# Reshaping one helix of a minibinder against an SH2 domain

The target is an SH2 domain-containing protein from the fish group Euteleosteomorpha, and the sequence used may be a single domain of it. SH2 domains are best known for recognising peptides that carry phosphotyrosine.

Target sequence: MPNQQPWYHSNITRSKAEDLLSKAARDGSFLIRDSESIQGAYALCVLYQKCVYTYRILPSEHMKLSVQASEGVPIRFFSVLPELVDAYYNPNMGLVTHLQYSVQR

The binder is an 83-residue helical minibinder.

Starting binder: QVLRKLFAKFRREFREFLREFERGGSENARKEFKRLLAKMRREFRREARRHGSHSEADEDEFDDMLDRYQNAFAYRLKQRQQQ

Predicted structure:
Amino acid sequence: MPNQQPWYHSNITRSKAEDLLSKAARDGSFLIRDSESIQGAYALCVLYQKCVYTYRILPSEHMKLSVQASEGVPIRFFSVLPELVDAYYNPNMGLVTHLQYSVQR
Amino acid sequence: QVLRKLFAKFRREFREFLREFERGGSENARKEFKRLLAKMRREFRREARRHGSHSEADEDEFDDMLDRYQNAFAYRLKQRQQQ
């Protein structure tokens, strides 16, 4: 399903994702990869000030997706990854910076 | 898990770091945080050498823990800057 989206990188490792984001070098560069450990989960990887911040995207009981919330950030639920990505282009959603530049396959 | 006590130590160290940051946050908090994570990585690697290796699951658990610490600290920095 998400394999039609340019920002989705199936079967890449954490290390490869960090390399891609480091080479993109712009704050707000992001990609989504599969979780290495949790079936049905993903990792949202965002570059900010030369550091990669990785947020787990976790499945719920109702086939929804949510970004693992920091303390004090409301949990939001999405039906599909593109809906989630579109929402996180907006600032003040609890990420270190909002999504700005997709790092494409 | 062989590493349960080590991860508990890391959680205590991170909580203490955050308490100190909230009490009087320093201009060097980001550098101090990076040093804390580097120390945790060194300790994790040291335990792997004692036991030959860590399982893939243990490595993923450690990575997830550090991701959560980075995200939590970044959020606290953002809140402080908004005050």
């Amino acid at each position: 399903m998400p394999n039609q989206q340019p920002w989705y990188h199936s079967n890449i490792t954490r290390s490869k994702a960090e390399d891609l984001l480091s080479k993109a070098a712009r704050d707000g560069s992001f990609l989504i990869r599969d979780s290495e450990s949790i079936q049905g989960a993903y990792a949202l990887c965002v570059l900010y000030q030369k550091c990669v911040y990785t947020y787990r995207i976790l499945p719920s009981e109702h086939m929804k997706l949510s970004v693992q919330a920091s303390e004090g950030v409301p949990i939001r639920f999405f039906s599909v990854l593109p809906e989630l990505v579109d929402a996180y282009y907006n600032p003040n959603m609890g990420l270190v910076t909002h999504l700005q530049y997709s790092v494409q396959r | 898990q062989v590493l349960r006590k080590l991860f508990a130590k890391f959680r205590r160290e991170f909580r203490e770091f955050l308490r100190e940051f909230e009490r009087g946050g320093s201009e060097n908090a980001r550098k101090e945080f990076k040093r804390l994570l580097a120390k945790m990585r060194r300790e994790f690697r040291r335990e792997a050498r004692r036991h030959g290796s860590h399982s893939e699951a243990d490595e993923d658990e450690f990575d997830d823990m550090l991701d959560r610490y980075q995200n939590a600290f970044a959020y606290r920095l953002k809140q402080r800057q908004q005050q």

The site on the target combines R14 on a helix, the strand residues Y48 and V52 to R56, and loop residues including E36, S37, Q68, E71, V73 and V96. It therefore offers positive charge at R14 and R56, aromatic and aliphatic surface around Y53 and V96, and polar loops at the edges.

The binder meets this site with its third helix. D67 forms a salt bridge with target R14 and rests on T54, while D64 pairs with R56. The side chain of N71 hydrogen-bonds to the backbone of T54 and lies against Y55. Around them, D60 touches S37, R68 touches Q68, Q70 touches Y53, A74 sits on Y53 and V96, and Y75 covers V73.

Structures and outcomes alike are computed, not measured: each effect on binding is read from a modelled complex and how well its interface rates. Each variant is built on the current lead, which at first is the starting binder.

## R30L/D67W/R68H/Y75F

This variant changes four binder positions. R30, on helix 2, only grazes target Q49. D67 holds R14 and T54, R68 lies on Q68, and Y75 covers V73.

Predicted binding deteriorates severely versus the current lead, which stays in place. The model settles on no trustworthy arrangement, so no new contacts can be read. One plausible factor is that tryptophan at 67 has no charge to pair with R14, though the four swaps cannot be separated.

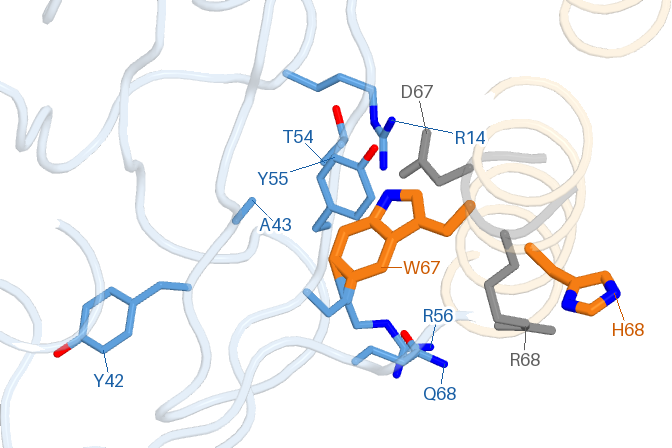
D67W and R68H near target R14, T54 and Q68, with the old side chain gray, the new one orange and the target blue. Dashes in these pictures mark polar contacts in a single prediction; the text follows the consensus of the predictions, so the two can differ.

## D67S/Y75F/Q82M

D67 again gives up its place opposite R14 and T54, this time to a small polar residue. Y75F removes only a hydroxyl from the ring over V73. Q82, near the end of the helix, has no steady contact with the target.

Once these swaps are made, the modelled interaction with the target is clearly undermined, and the starting binder remains the lead. S67 keeps a hydrogen bond to R14 but not the salt bridge, F75 still covers V73, and A74 loses V96. Losing the charge at 67 probably contributes.

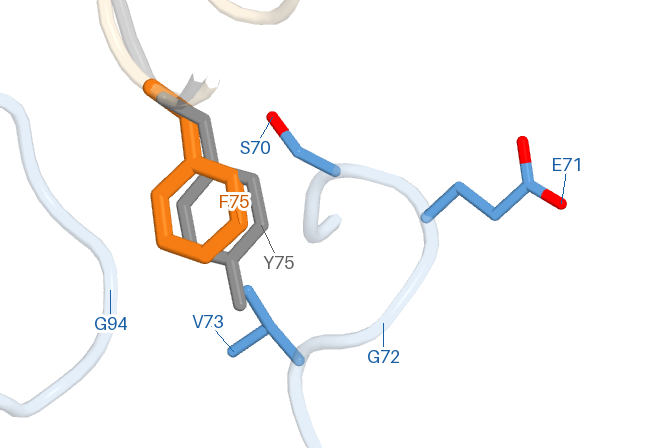
Y75F beside target E71, G72 and V73.

## R30Y/D67W/N71F/Y75K

Here D67 and N71, the residues that engage R14, T54 and Y55, both become large aromatics. R30 has only its faint touch on Q49, and Y75 sits on V73.

The consequence for complex formation is a large predicted loss, and the lead is unchanged. The binder adopts a different pose: W67 packs among S35, I38, A41, Y42, R56 and L58 and its side chain hydrogen-bonds to the backbone of I57, F71 lies on I38, G40 and A41, and Y30 meets E61. K75 touches nothing steadily. The bulky aromatics may favor this other, poorer-rated surface.

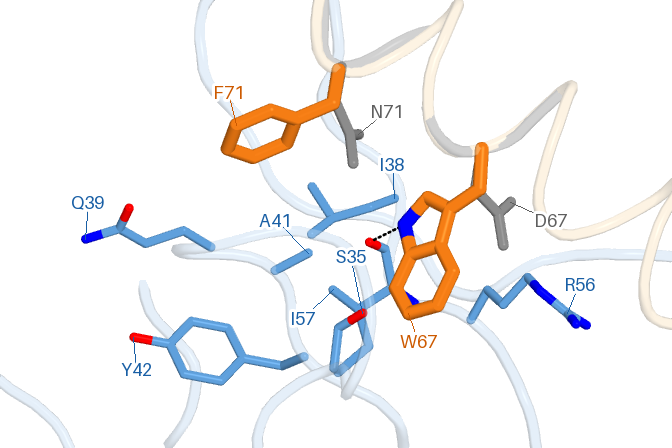
D67W and N71F near target I38, Y42 and R56, with the old binder laid onto the new pose.

## R46Q/D60A/D63A/D67S

Two acidic residues at the start of the contact region become alanine: D60, which touches S37, and D63, which barely reaches R14. D67S returns, and R46 on helix 2 has no steady contact.

Predicted binding deteriorates plainly versus the current lead, still the starting binder. A60 reaches E36 and S37, A63 rests on R14, and D64 gains a salt bridge with R14. Against that, S67 keeps only a hydrogen bond to R14, and R68 loses Q68. The new D64 pairing may not make up for the charge lost at 67.

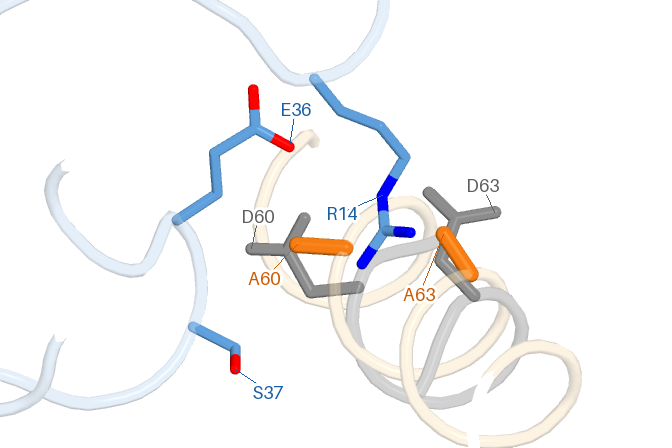
D60A and D63A near target R14, E36 and S37.

## D60A/D63A/K78P

The same two alanines return, now with D67 intact. The third swap puts proline at K78, which has no steady target contact.

Once these swaps are made, the predicted interaction is preserved about as in the current lead, so none is carried forward. The pose shifts, A60 touches E36 and S37, and D64 gains both a salt bridge with R14 and a hydrogen bond to S37. Proline tends to disrupt helices, which may offset those gains.

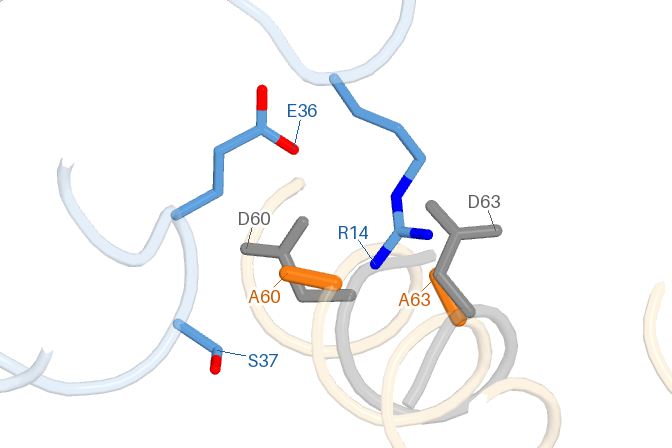
D60A and D63A beside target R14, E36 and S37, in the variant that also carries K78P.

## D63K/N71L/K78Q

D63, grazing R14, becomes lysine. N71, whose side chain bonds to the T54 backbone while lying on Y55, becomes leucine. K78, without a steady contact, becomes glutamine.

The consequence for complex formation is a plain predicted loss, and the starting binder stays the lead. Q78 does gain a side-chain hydrogen bond to the backbone of V96, and Y75 adds E71. L71 covers Y53 and Y55, but R68 loses Q68 and A74 loses V96. Leucine's side chain cannot replace the lost hydrogen bond to T54, a likely part of the cost.

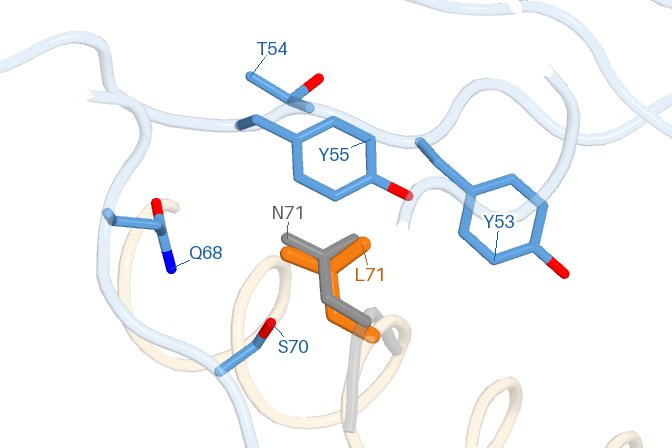
N71L near target Y53, T54 and Y55.

## D63N/D64N/N71D/Y75W

Two acids become their neutral amides: D63, at the fringe of R14, and D64, which pairs with R56. N71, bound to T54, makes the reverse change to aspartate, and Y75 over V73 becomes tryptophan.

Predicted binding deteriorates sharply versus the current lead, which does not change. No arrangement can be trusted, so the contacts cannot explain the result. Removing the charge that D64 offers R56 is one possible cause among four swaps.

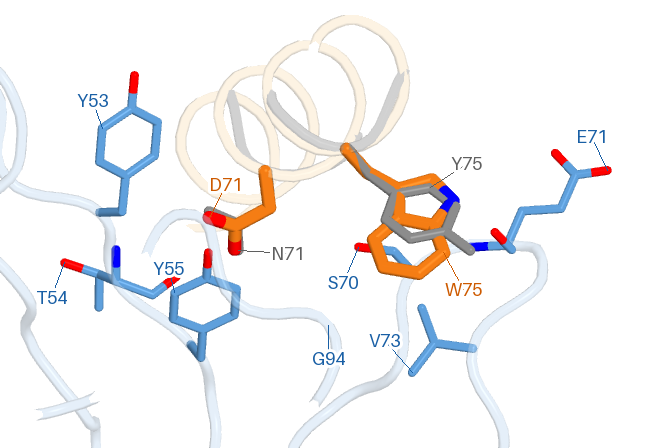
N71D and Y75W near target T54, Y55 and V73, with the variant laid onto the earlier design's pose.

## R30H/D60A/D63A/R68L

The alanines at 60 and 63 appear once more, replacing the acids near S37 and R14. R30, faintly touching Q49, becomes histidine, and R68, resting on Q68, becomes leucine.

Once these swaps are made, the modelled interaction with the target is strengthened, and all four carry forward as the new lead. L68 still lies on Q68, A60 stays on S37, and H30 has no steady contact. D64 now forms a salt bridge with R14 and a hydrogen bond to S37. Those gains also appear with K78P, where binding merely holds, so they cannot be the whole explanation.

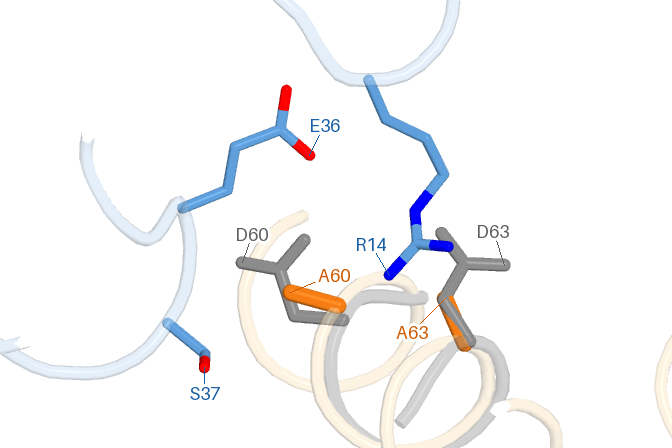
D60A and D63A near target R14, E36 and S37, in the variant that also carries R30H and R68L.

## A60K/D67E/Q70L/Q82I

A60, on S37, becomes lysine. D67E keeps the acid opposite R14 but lengthens it. Q70, lying on Y53, becomes leucine, and Q82, barely touching N92, becomes isoleucine.

The consequence for complex formation is a large predicted loss, and the current lead stands. E67 retains its salt bridge and T54 contact, so its direct contacts do not explain the drop. The pose shifts; D64 loses R14 and S37, R76 loses its salt bridge with E71, and L70 barely reaches Y53, while K78 gains Y48. K60 places positive charge near R14, a likely source of repulsion.

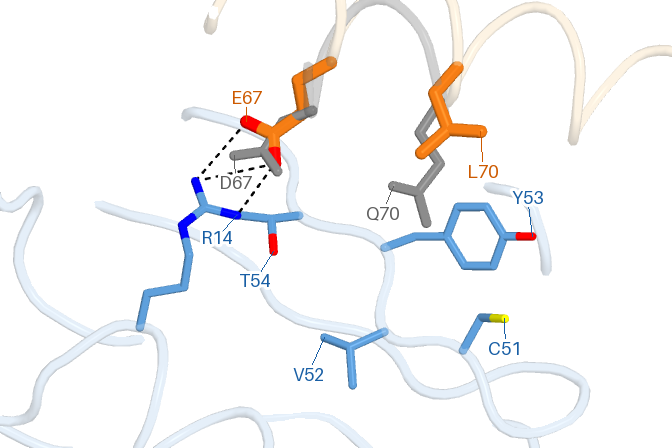
D67E and Q70L beside target R14, Y53 and T54.

## A57R/A60Y/A74I

Three alanines grow. A57 has no steady contact, A60 lies on S37, and A74 sits on Y53 and V96.

Predicted binding improves over the current lead, and R57, Y60 and I74 all carry forward. Y60 covers E36 as well as S37, I74 keeps Y53 and V96, and K78 gains a hydrogen bond to Y48 and contact with V96. R57 still touches nothing steadily. The larger side chains at 60 and 74 probably fill the interface better, though their shares cannot be separated.

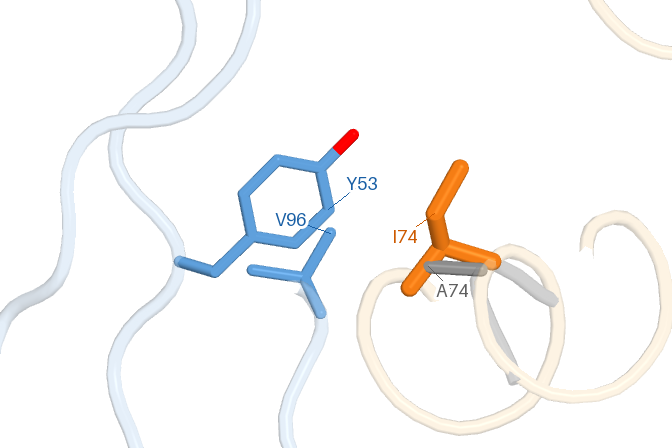
A74I against target Y53 and V96.

## R11E/E61D/F73W

None of these positions has a steady target contact: R11 is on helix 1, and E61 and F73 are on helix 3.

Once the swaps are made, the predicted interaction is preserved about as in the current lead, and they are not adopted. E11, D61 and W73 also stay clear of the target, which fits the lack of change.

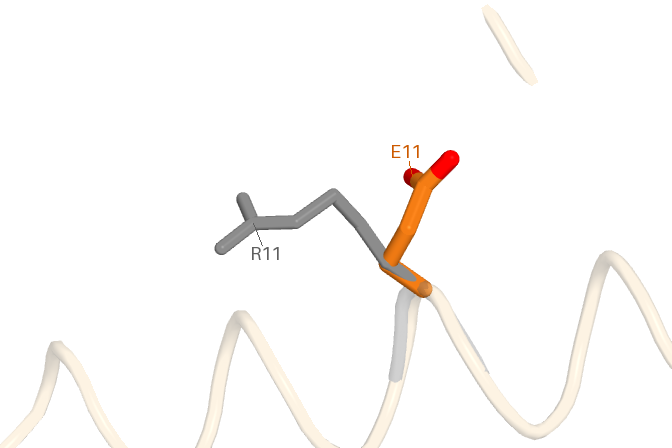
R11E, with no target residue close enough to be drawn.

## A63Y/D67E/A72V/Y75R

A63, now resting on R14, becomes tyrosine. D67E is tried again, A72 beside S70 becomes valine, and Y75 on V73 becomes arginine.

The consequence for complex formation is a large predicted loss, with the lead unchanged. The modelled pose is too uncertain to give contacts. Tyrosine may be too bulky where alanine sits against R14, but any of the swaps could be responsible.

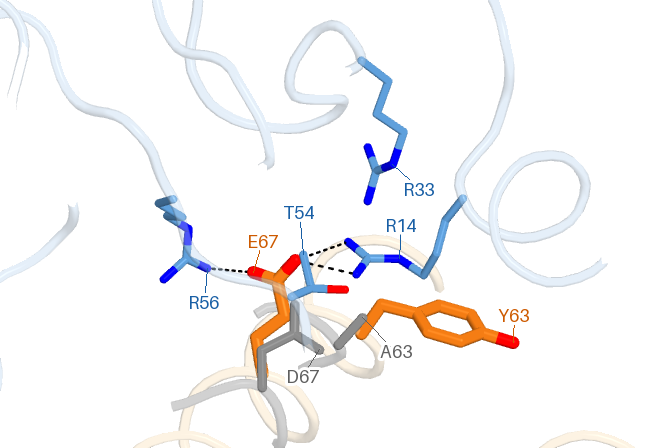
D67E and A63Y near target R14, T54 and R56.

## A63W/D64Q/N71T/I74F

A63 on R14 becomes tryptophan. D64, which pairs with R14 and R56 and hydrogen-bonds to S37, becomes neutral glutamine. N71, bonded to T54, becomes threonine, and I74 on Y53 and V96 becomes phenylalanine.

Predicted binding deteriorates severely versus the current lead, which is kept. No reliable contacts emerge. Glutamine cannot supply D64's negative charge to the two arginines, a likely contributor.

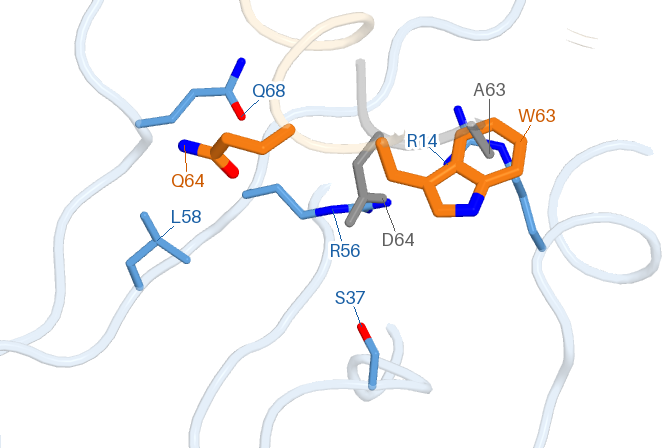
D64Q and A63W near target R14, S37 and R56.

## A63Q/D67N/L68N/N71D

Every swap here is to a polar residue: at A63 on R14, at D67 in its salt bridge with R14, at L68 on Q68, and at N71 on T54 and Y55.

Once they are made, the modelled interaction is heavily undermined, and the lead remains. The pose is again unreliable. D67N removes the charge facing R14 while changing little in size, so lost charge is a reasonable suspect.

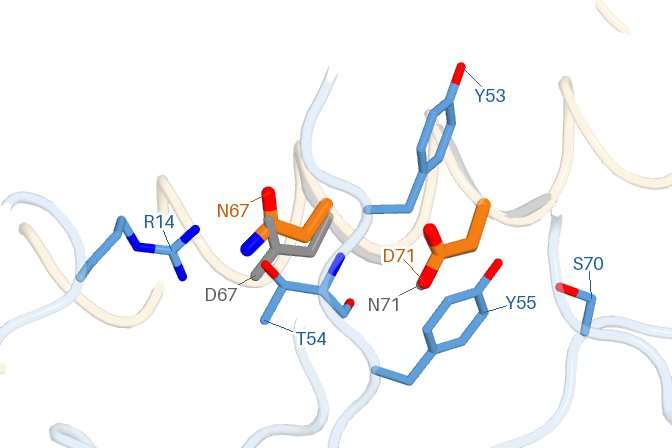
N71D and D67N near target R14, T54 and Y55, with the variant laid onto the earlier design's pose.

## A63T/D67W/L68K/Q70R

A63 on R14 becomes threonine, D67 opposite R14 becomes tryptophan, and L68 on Q68 becomes lysine. Q70, whose side chain hydrogen-bonds to the V52 backbone as it lies on Y53, becomes arginine.

The consequence for complex formation is a large predicted loss, and the lead holds its place. No dependable contacts can be read. The variant removes a negative charge and adds two positive ones near a site containing R14 and R56, which may weaken the charge match.

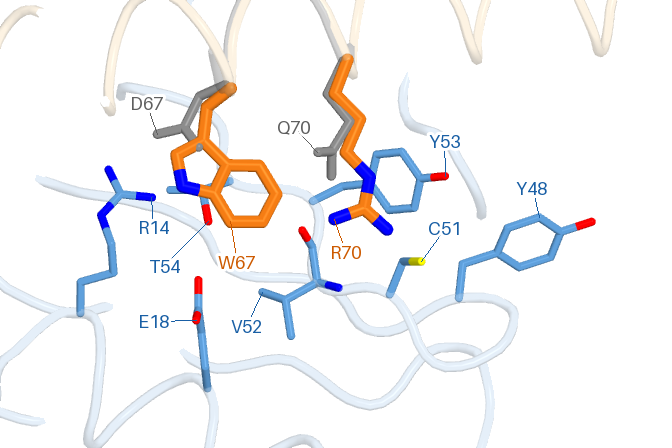
D67W and Q70R near target R14, V52 and Y53, with the variant laid onto the earlier design's pose.

## Y60R/D67R/L68M/N71Y

Y60, covering E36 and S37, becomes arginine, and so does D67, the partner of R14. L68 on Q68 becomes methionine, and N71 on T54 and Y55 becomes tyrosine.

Predicted binding deteriorates sharply versus the current lead, which is retained. The model offers no pose worth interpreting. D67R replaces attraction with likely repulsion at R14, though the other swaps may also matter.

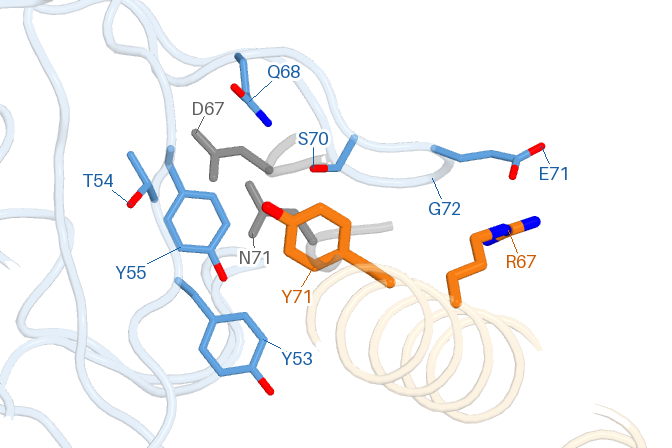
N71Y and D67R near target T54, Y55 and Q68.

## H30I/D64Y/A72Y/I74W

H30 now brushes Y53 and becomes isoleucine. D64, bound to R14, R56 and S37, becomes tyrosine, as does A72 beside S70. I74, on Y53 and V96, becomes tryptophan.

Once these swaps are made, the predicted interaction is heavily undermined, and the lead is unchanged. Its contacts cannot be resolved. Tyrosine at 64 lacks the carboxylate that pairs with both arginines, a probable part of the loss.

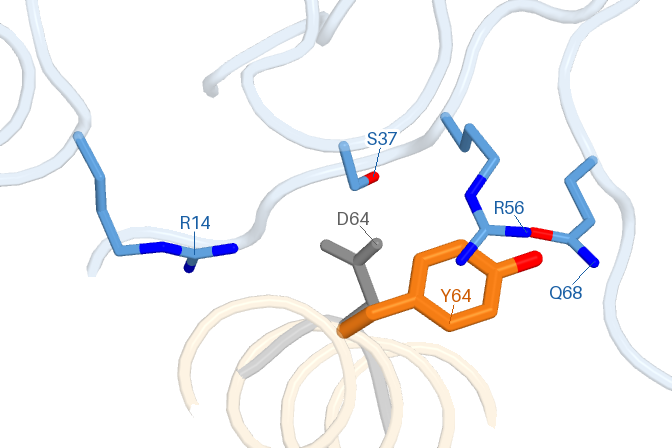
D64Y near target R14, S37 and R56, with the variant laid onto the earlier design's pose.

## H30L/Y60F/N71S/Y75R

H30, near Y53, becomes leucine. Y60F removes the hydroxyl from the ring over E36 and S37, N71S shortens the side chain bound to T54, and Y75 on V73 becomes arginine.

The consequence for complex formation is a large predicted loss, so none of the swaps is adopted. No settled pose emerges, and the contacts do not show which swap matters most.

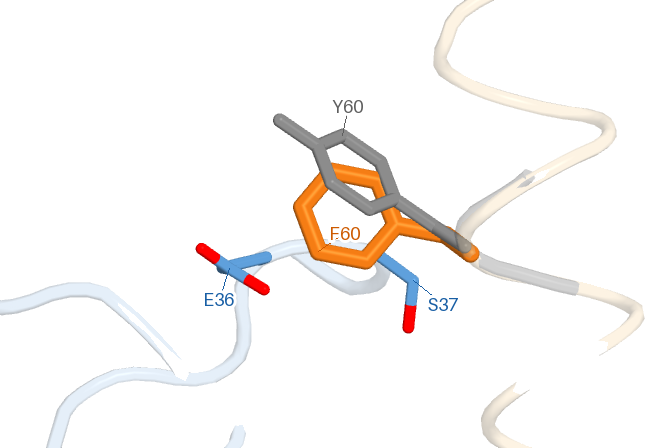
Y60F near target E36 and S37, with the variant laid onto the earlier design's pose.

## The best design

The overall best is the variant that introduced A57R/A60Y/A74I. Relative to the starting binder it carries R30H, A57R, D60Y, D63A, R68L and A74I, and it is predicted to bind better, through a confidently modelled interface.

Final binder: QVLRKLFAKFRREFREFLREFERGGSENAHKEFKRLLAKMRREFRREARRHGSHSERDEYEFADMLDLYQNAFIYRLKQRQQQ

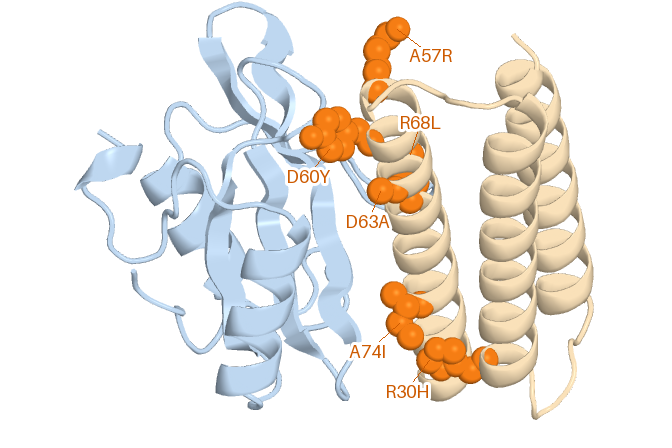
The whole final complex, with the target pale blue, the binder pale orange and the side chains that differ from the start as orange spheres.

## What this target wants from a binder

The predictions favor one helix that brings negative charge to R14 and R56. Aspartate at 67 and 64 fills that role. Every variant that changes either residue is predicted to lose, including those with glutamate at 67, but always alongside other swaps.

Beside the acids, they favor asparagine at 71, which bonds to the T54 backbone and lies on Y55; none of its replacements appears in an improved variant. Glutamine at 70 similarly serves V52 and Y53. At 63, small alanine against R14 belongs to both improvements, while the larger replacements appear only in losing variants.

Around this core, the predictions favor tyrosine at 60 over E36 and S37, leucine at 68 on Q68, isoleucine at 74 on Y53 and V96, and tyrosine at 75 on V73. Further along, R76 pairs with E71, and K78 reaches Y48 and V96.

The patterns to avoid are positive charge at 60 or 67, loss of the acids at 64 or 67, and large aromatics at 63, 67 or 74. Because swaps were made in groups, these are well-founded suspicions, not isolated effects; testing them one at a time would show which truly matter.